The starting design is a 78-residue minibinder that lays two helices against its target, a ferrous iron transporter FeoA-like domain-containing protein.

Target sequence: MLSRSSDAVPLPLTDPSRPVVCVKVVAGHRLRQRLADLGIVPGTELNVVRPHAPGGPLVVEVRGSRLALGQGMAHGILVVPADTDGS

Starting design: SEEEILDILEEIEELGFPVLYPIYLIVYEARKNGGSEKDIARALIRFLREFLRENGENEEAARLIREIIRILEEELAQ

The two are predicted to dock like this:
């Protein structure tokens, strides 16, 4: 069970070498709806394809599709590392 | 009320004032350091007042920023 988002970080601050899972979207109604339309809701697995560059978009992969997330979109997505048990 | 503040911040961002990123960082750092919701509100008011001082020429943005400050000040008074 996730610990109240205390381990969650904004998506742009994560390590791009491994998948993460969205645990919370901190956004107003409009932005939250736009992210949901793109498939980004709590529980969604994301992979960072291109790390955040100053002033540039963050590129992520969601269900095989690549999305460019702007400054305001990406920082509202709180994530934790995907809890993958290899065995 | 959090959703209301974020909606207003998104409007300010659409006017060309990138406020979402610094706000998200302030909240993140405050919670990481064990800050209460009132600690967060105080930090946001401080940032927004300074932002207003530096960017007050845009009347629409200034009005929206003042509205957020008012909401936060009401929350502090409870």
């Amino acid at each position: 069970m996730l610990s109240r988002s205390s381990d969650a970080v904004p998506l742009p601050l994560t390590d791009p070498s491994r998948p993460v899972v969205c645990v919370k979207v901190v956004a107003g109604h409009r932005l939250r709806q736009r992210l949901a339309d793109l498939g980004i809701v709590p529980g969604t697995e994301l992979n960072v394809v291109r790390p955040h560059a100053p002033g540039g978009p963050l590129v992520v992969e969601v269900r095989g599709s690549r999305l460019a997330l702007g400054q305001g979109m990406a920082h509202g997505i709180l994530v934790v590392p995907a809890d993958t048990d290899g065995s | 009320s959090e959703e209301e503040i974020l909606d207003i911040l998104e409007e300010i961002e659409e006017l060309g004032f990138p406020v979402l990123y610094p706000i998200y960082l302030i909240v993140y750092e405050a919670r990481k350091n064990g800050g209460s919701e009132k600690d967060i509100a105080r930090a946001l008011i401080r940032f927004l007042r300074e932002f207003l001082r530096e960017n007050g020429e845009n009347e629409e943005a200034a009005r929206l920023i003042r509205e957020i400050i008012r909401i936060l000040e009401e929350e502090l008074a409870q």

Every structure and every effect on binding described here comes from prediction, with no laboratory test behind it.

The binder's first helix brings E3, L6, D7 and E10 to the target's V26 through R32, where a loop runs into a helix. E3 forms a salt bridge with the target's R32. From the second helix, Y21 and Y24 lie against the target helix carrying H75, while Y28 reaches the target's P10 and L13. Each trial edits the baseline, the best design so far.

Begin with L to N at position 6, where leucine rests on the target's V26 and A27. Can you tell me whether this makes a weaker binder?

Result: Yes, it is predicted to be weaker, with no reliable pose. A polar amide is probably a poor partner for two nonpolar side chains.

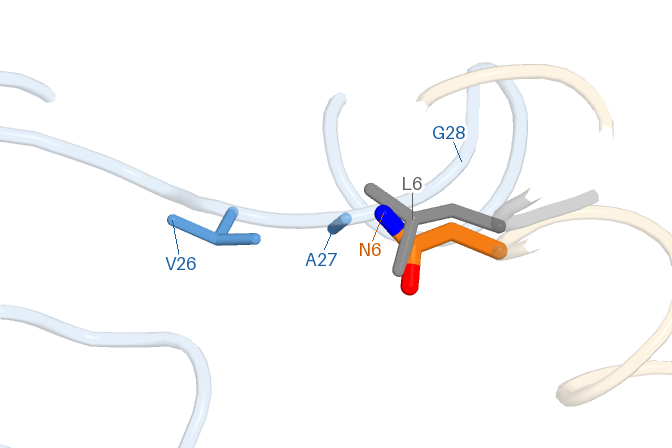
L to N at position 6 beside the target's V26, A27 and G28, with the old side chain gray, the new one orange and target residues blue. Throughout, dashed lines are the polar contacts of just the one model drawn; the description keeps to bonds found in a majority of the models.

Take E to V at position 10. The glutamate hydrogen bonds to the backbone of the target's G28 and L31 and leans on L31. Does valine improve binding, or is it a liability?

Result: It is a large predicted liability, and the binder cannot be placed with confidence. Valine's side chain accepts no hydrogen bonds, so it likely leaves that backbone unsatisfied.

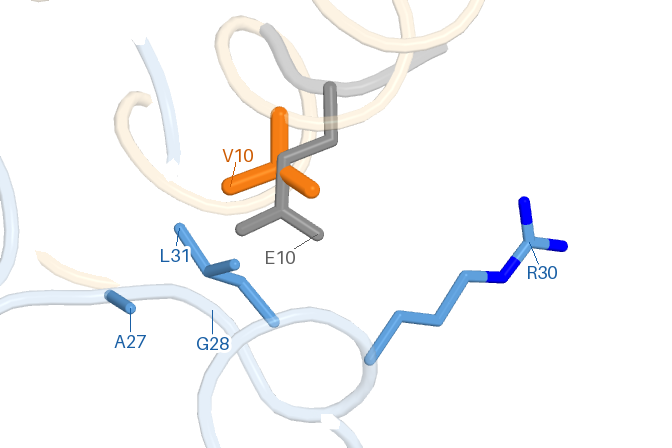
E to V at position 10, with the target's A27, G28, R30 and L31.

Now pair E to R at position 3 with E to A at position 10. E3 touches the target's H29 and pairs with R32, while E10 holds the target's backbone. What do these edits do to binding?

Result: They greatly impair predicted binding, leaving no trustworthy pose. Arginine might be repelled by the target's R32, and alanine cannot reach the backbone, but we cannot divide the blame.

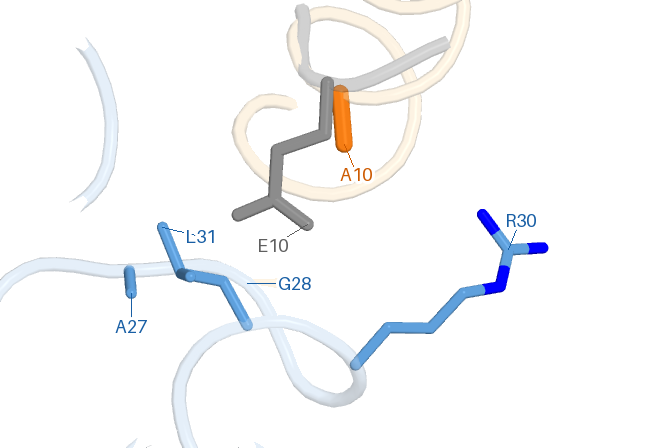
E to A at position 10, laid onto the earlier design's pose, with the target's A27, G28, R30 and L31.

Consider Y to W at position 24. The tyrosine lies on the target's V26, H75 and G76 and hydrogen bonds to the V26 backbone. Does the binder now bind more or less avidly?

Result: More avidly, by prediction, and this becomes the baseline. Tryptophan keeps those neighbors, adds the target's G72 and moves its hydrogen bond to that residue's backbone. Glycines leave a helix surface open, which may suit a broad ring. Elsewhere, D7 gains a bond to the target's R30 backbone and E13 meets its M73, while E10 loses its bond to L31 and Y28 leaves the target's P10.

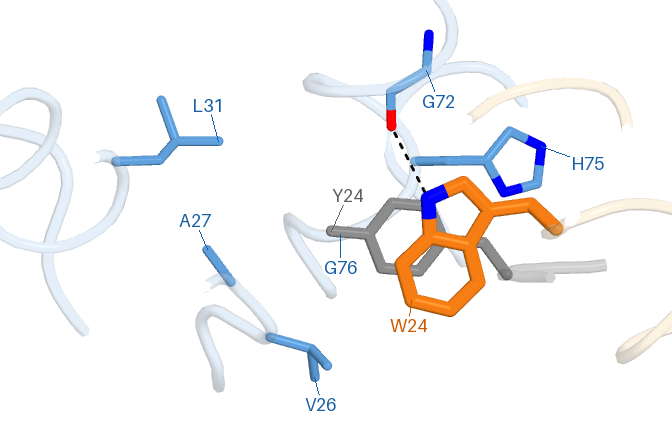
Y to W at position 24, with the target's V26, A27, L31, G72, H75 and G76.

Next is D to R at position 7. The aspartate sits against the target's G28 and H29 and bonds to the backbone of H29 and R30. Would you expect a weaker binder?

Result: Yes, far weaker in the prediction, with no dependable pose. The start of a helix exposes backbone NH groups and favors negative charge, so a long, positive side chain is probably a mismatch.

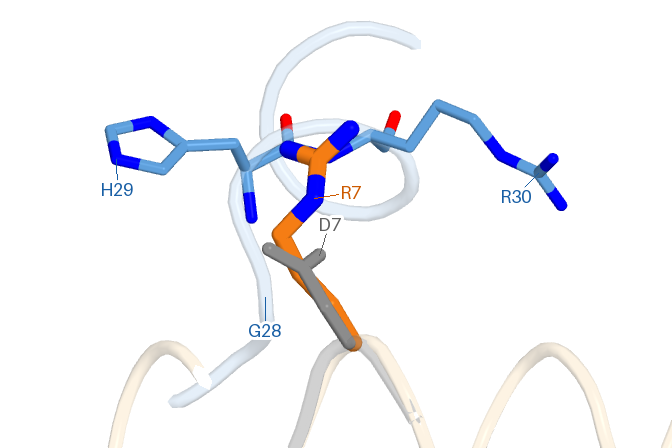
D to R at position 7, laid onto the earlier design's pose, with the target's G28, H29 and R30.

Try L to Y at position 6, replacing the leucine on the target's V26 and A27. Is that an improvement or a liability?

Result: It is a predicted liability. Tyrosine touches the same pair, and W24 picks up the target's P10, but D7, E13 and E14 lose their respective links to the target's R30 backbone, M73 and R34. The bulkier ring may nudge the first helix out of place.

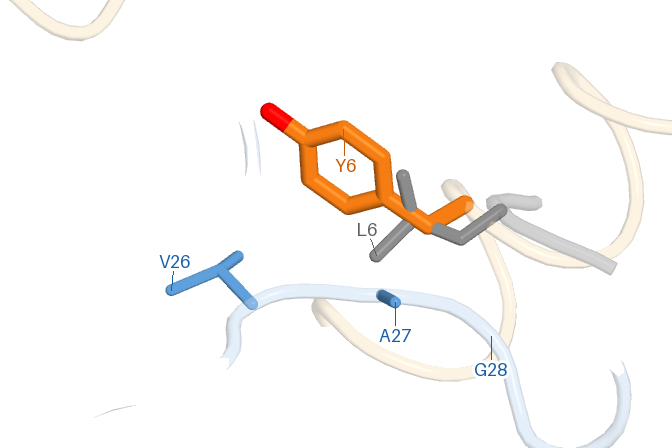
Leucine and tyrosine at position 6, with the target's V26, A27 and G28.

Turn to W to H at position 24. Tryptophan covers the target's V26, G72, H75 and G76 and bonds to the G72 backbone. How would you describe the effect on binding?

Result: Predicted binding is about unchanged, so tryptophan stays. Histidine keeps all those neighbors except G72. Y28 regains the target's P10, while D7 loses its bond to R30 and E13 leaves M73. A smaller ring seems sufficient, and the G72 hydrogen bond dispensable.

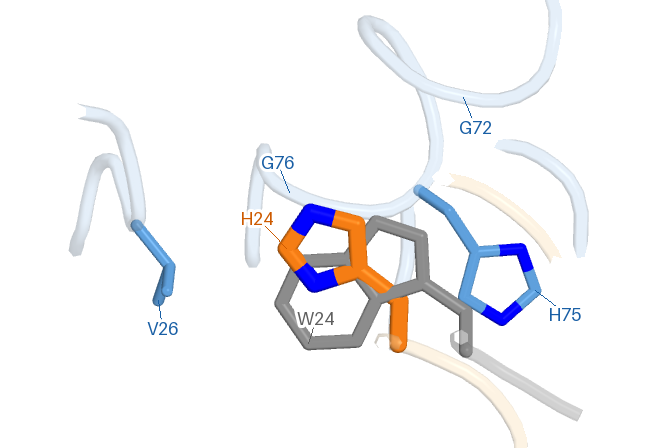
W to H at position 24, with the target's V26, G72, H75 and G76.

Suppose we make D to N at position 7, where aspartate bonds to the backbone of the target's H29 and R30. Is binding more avid or less?

Result: Less avid, the prediction says. Asparagine keeps only the bond to H29. E10 and Y28 pick up the target's G28 and P10, but E13 leaves M73 and E14 loses its salt bridge to R34. Since the two side chains are shaped alike, the negative charge probably matters.

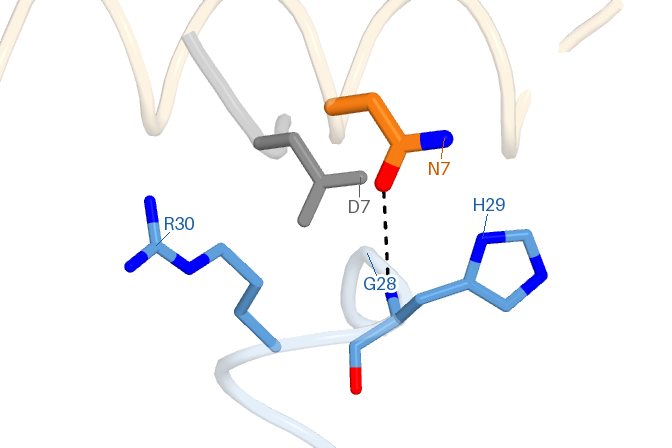
D to N at position 7, with the target's G28, H29 and R30.

Combine E to Y at position 13 with Y to F at position 21. E13 touches the target's M73, and Y21 lies on its Q71 and H75. Might this be a weaker binder?

Result: Yes, it is computed to be much weaker, and no convincing pose emerges. One edit trades a charge for a bulky ring and the other removes a hydroxyl, and either could be responsible.

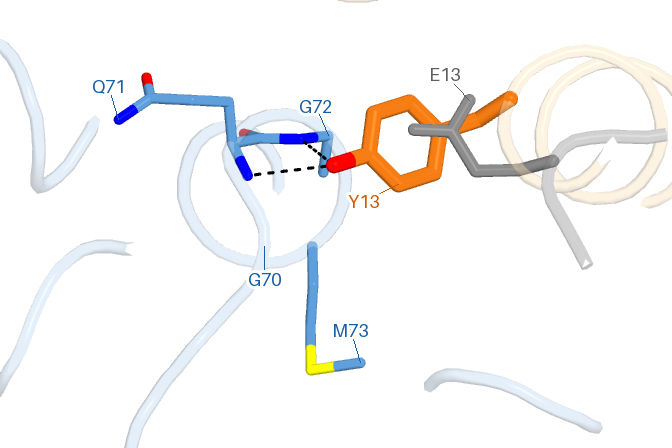
E to Y at position 13, with the target's G70, Q71, G72 and M73.

Here are E to Q at position 14 and L to W at position 20. E14 forms salt bridges with the target's R30 and R34, and L20 sits on its G72. Do they help or hurt?

Result: They hurt predicted binding badly, and the pose is uncertain. Glutamine gives up the charge pairing and tryptophan may crowd the target's helix, though neither is tested alone.

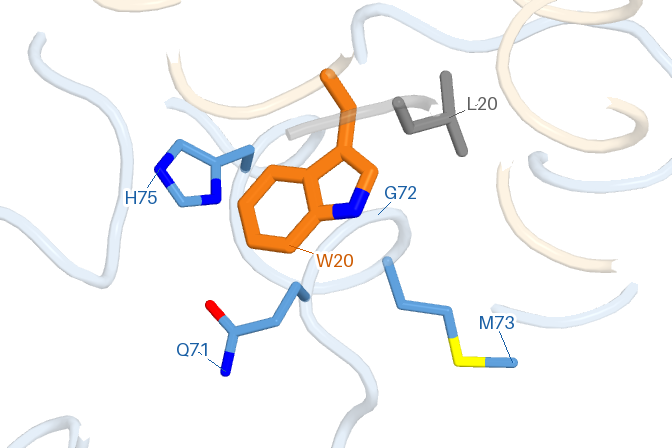
L to W at position 20, with the target's Q71, G72, M73 and H75.

Look at L to M at position 25, where leucine has no consistent contact with the target. What does this do to binding?

Result: It enhances predicted binding and is carried into the baseline. Methionine only grazes the target's H75, but Y28 now rests on the target's P10 and H75 and hydrogen bonds to the latter. The flexible, unbranched side chain may give that tyrosine room to settle.

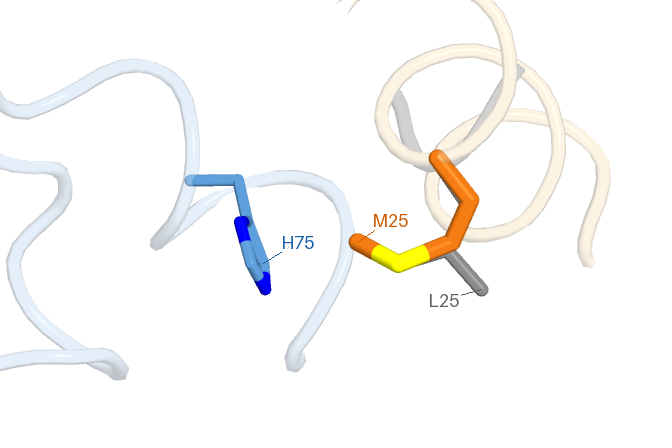
L to M at position 25, with the target's H75.

Then comes E to T at position 10. The glutamate bonds to the target's G28 backbone and lies against L31. Does threonine bind more avidly or less?

Result: Far less avidly, as modelled, and without a credible pose. Threonine can hydrogen bond but is short and uncharged. With valine and alanine, it suggests that this site needs glutamate's reach, its charge or both.

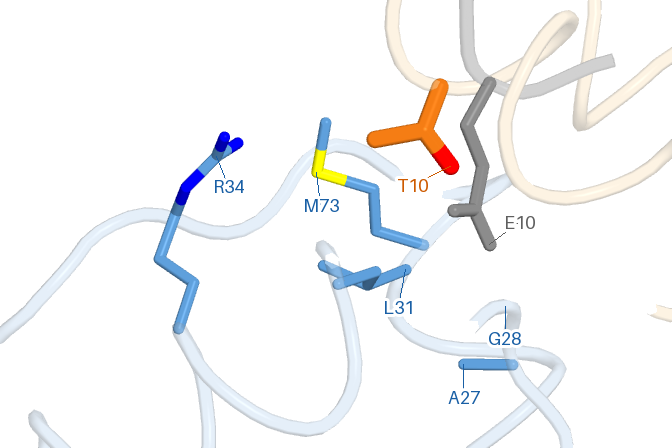
E to T at position 10, with the target's A27, G28, L31, R34 and M73.

Take E to I at position 13, where glutamate now just brushes the target's M73. Could you say whether the binder is weaker?

Result: It is predicted to be far weaker, with no secure placement. So faint a contact does not explain this. Both replacements tried here remove a negative charge, which may matter near an arginine-rich surface.

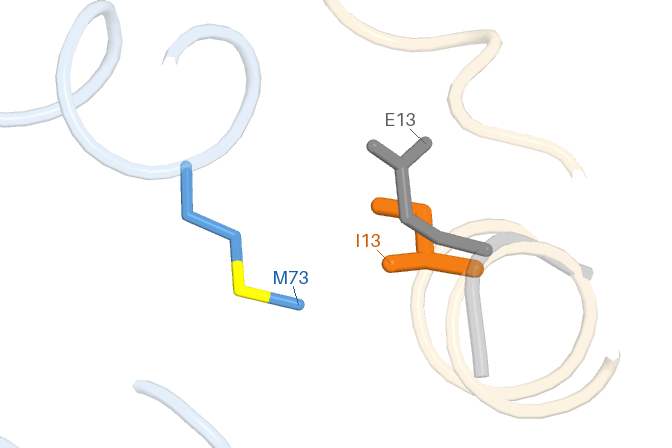
E to I at position 13, laid onto the earlier design's pose, with the target's M73.

Consider W to S at position 24, replacing the ring over the target's V26, G72, H75 and G76. Is this an asset or a liability?

Result: It is a large liability for predicted binding. Serine touches only H75. M25 and Y28 reach the target's L13, and Y28 also its V9, but E3 and D7 no longer lean on H29, and D7 loses its bond to R30. Serine is probably too small to cover the surface that the rings span.

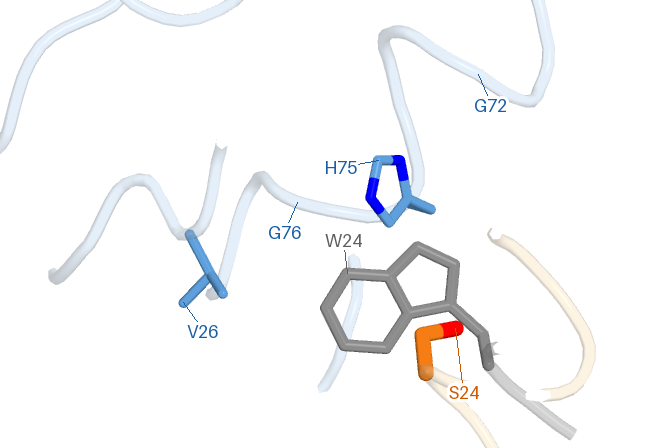
W to S at position 24, with the target's V26, G72, H75 and G76.

Now pair E to Y at position 2 with Y to Q at position 21. E2 makes no lasting target contact, and Y21 rests on the target's H75. What happens to binding?

Result: Predicted binding is impaired. Y2 also stays clear of the target, while Q21 touches the target's Q71 instead of H75. Y28 loses the target's P10 and its bond to H75, and E3 leaves H29. Disturbed packing around H75 is a plausible cause, but neither edit is isolated.

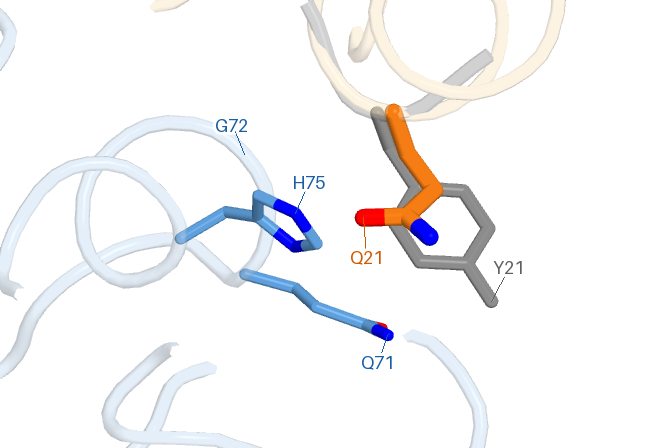
Y to Q at position 21, with the target's Q71, G72 and H75.

Combine Y to A at position 21 with W to H at position 24. Y21 touches the target's H75, and W24 spans its V26, G72, H75 and G76. Is binding more avid or less?

Result: Far more avid, by prediction, and both edits enter the baseline. A21 still touches H75, and H24 covers V26, H75 and G76. M25 settles on the target's L13 and H75, and Y28 reaches its V9, although D7 loses some hold on H29 and R30, and E14 its bridge to R34. Smaller side chains may let the second helix sit closer. Histidine alone was neutral before M25 arrived, and alanine is never tried alone, so the credit goes to the pair.

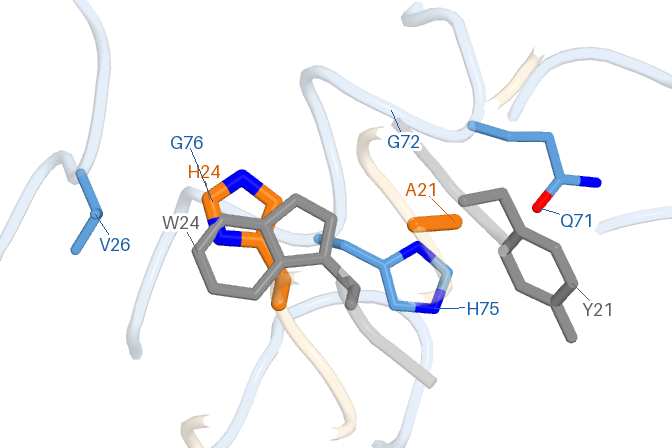
Y to A at position 21 and W to H at position 24, with the target's V26, Q71, G72, H75 and G76.

That design is the best overall. It differs from the start by A21, H24 and M25, has a confidently modelled interface and is predicted to bind far better.

Final design: SEEEILDILEEIEELGFPVLAPIHMIVYEARKNGGSEKDIARALIRFLREFLRENGENEEAARLIREIIRILEEELAQ

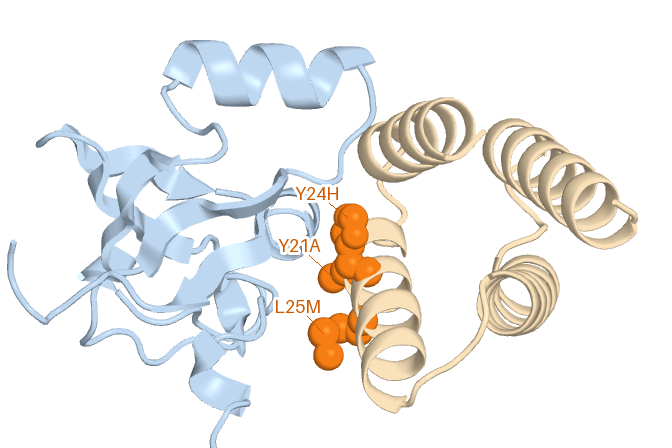
The final complex, with the target pale blue, the binder pale orange and the side chains that differ from the start as orange spheres.

So what does this target want? On the binder's first helix, the predictions favor aspartate at 7 and glutamate at 10, meeting the target's backbone at H29 and G28. They favor a medium-sized nonpolar leucine at 6 against the target's V26 and A27, and keeping glutamate at 13. E3 pairs with the target's R32, though it is never changed alone.

On the second helix, they favor a ring at 24 over the target's V26, H75 and G76, best as histidine alongside a small alanine at 21. Methionine at 25 and tyrosine at 28 extend the nonpolar contact toward the target's V9, P10 and L13, while L20 rests on its G72. The predictions argue against removing or reversing the charge at 7, short uncharged residues at 10, asparagine or tyrosine at 6, isoleucine at 13, and a side chain as small as serine at 24.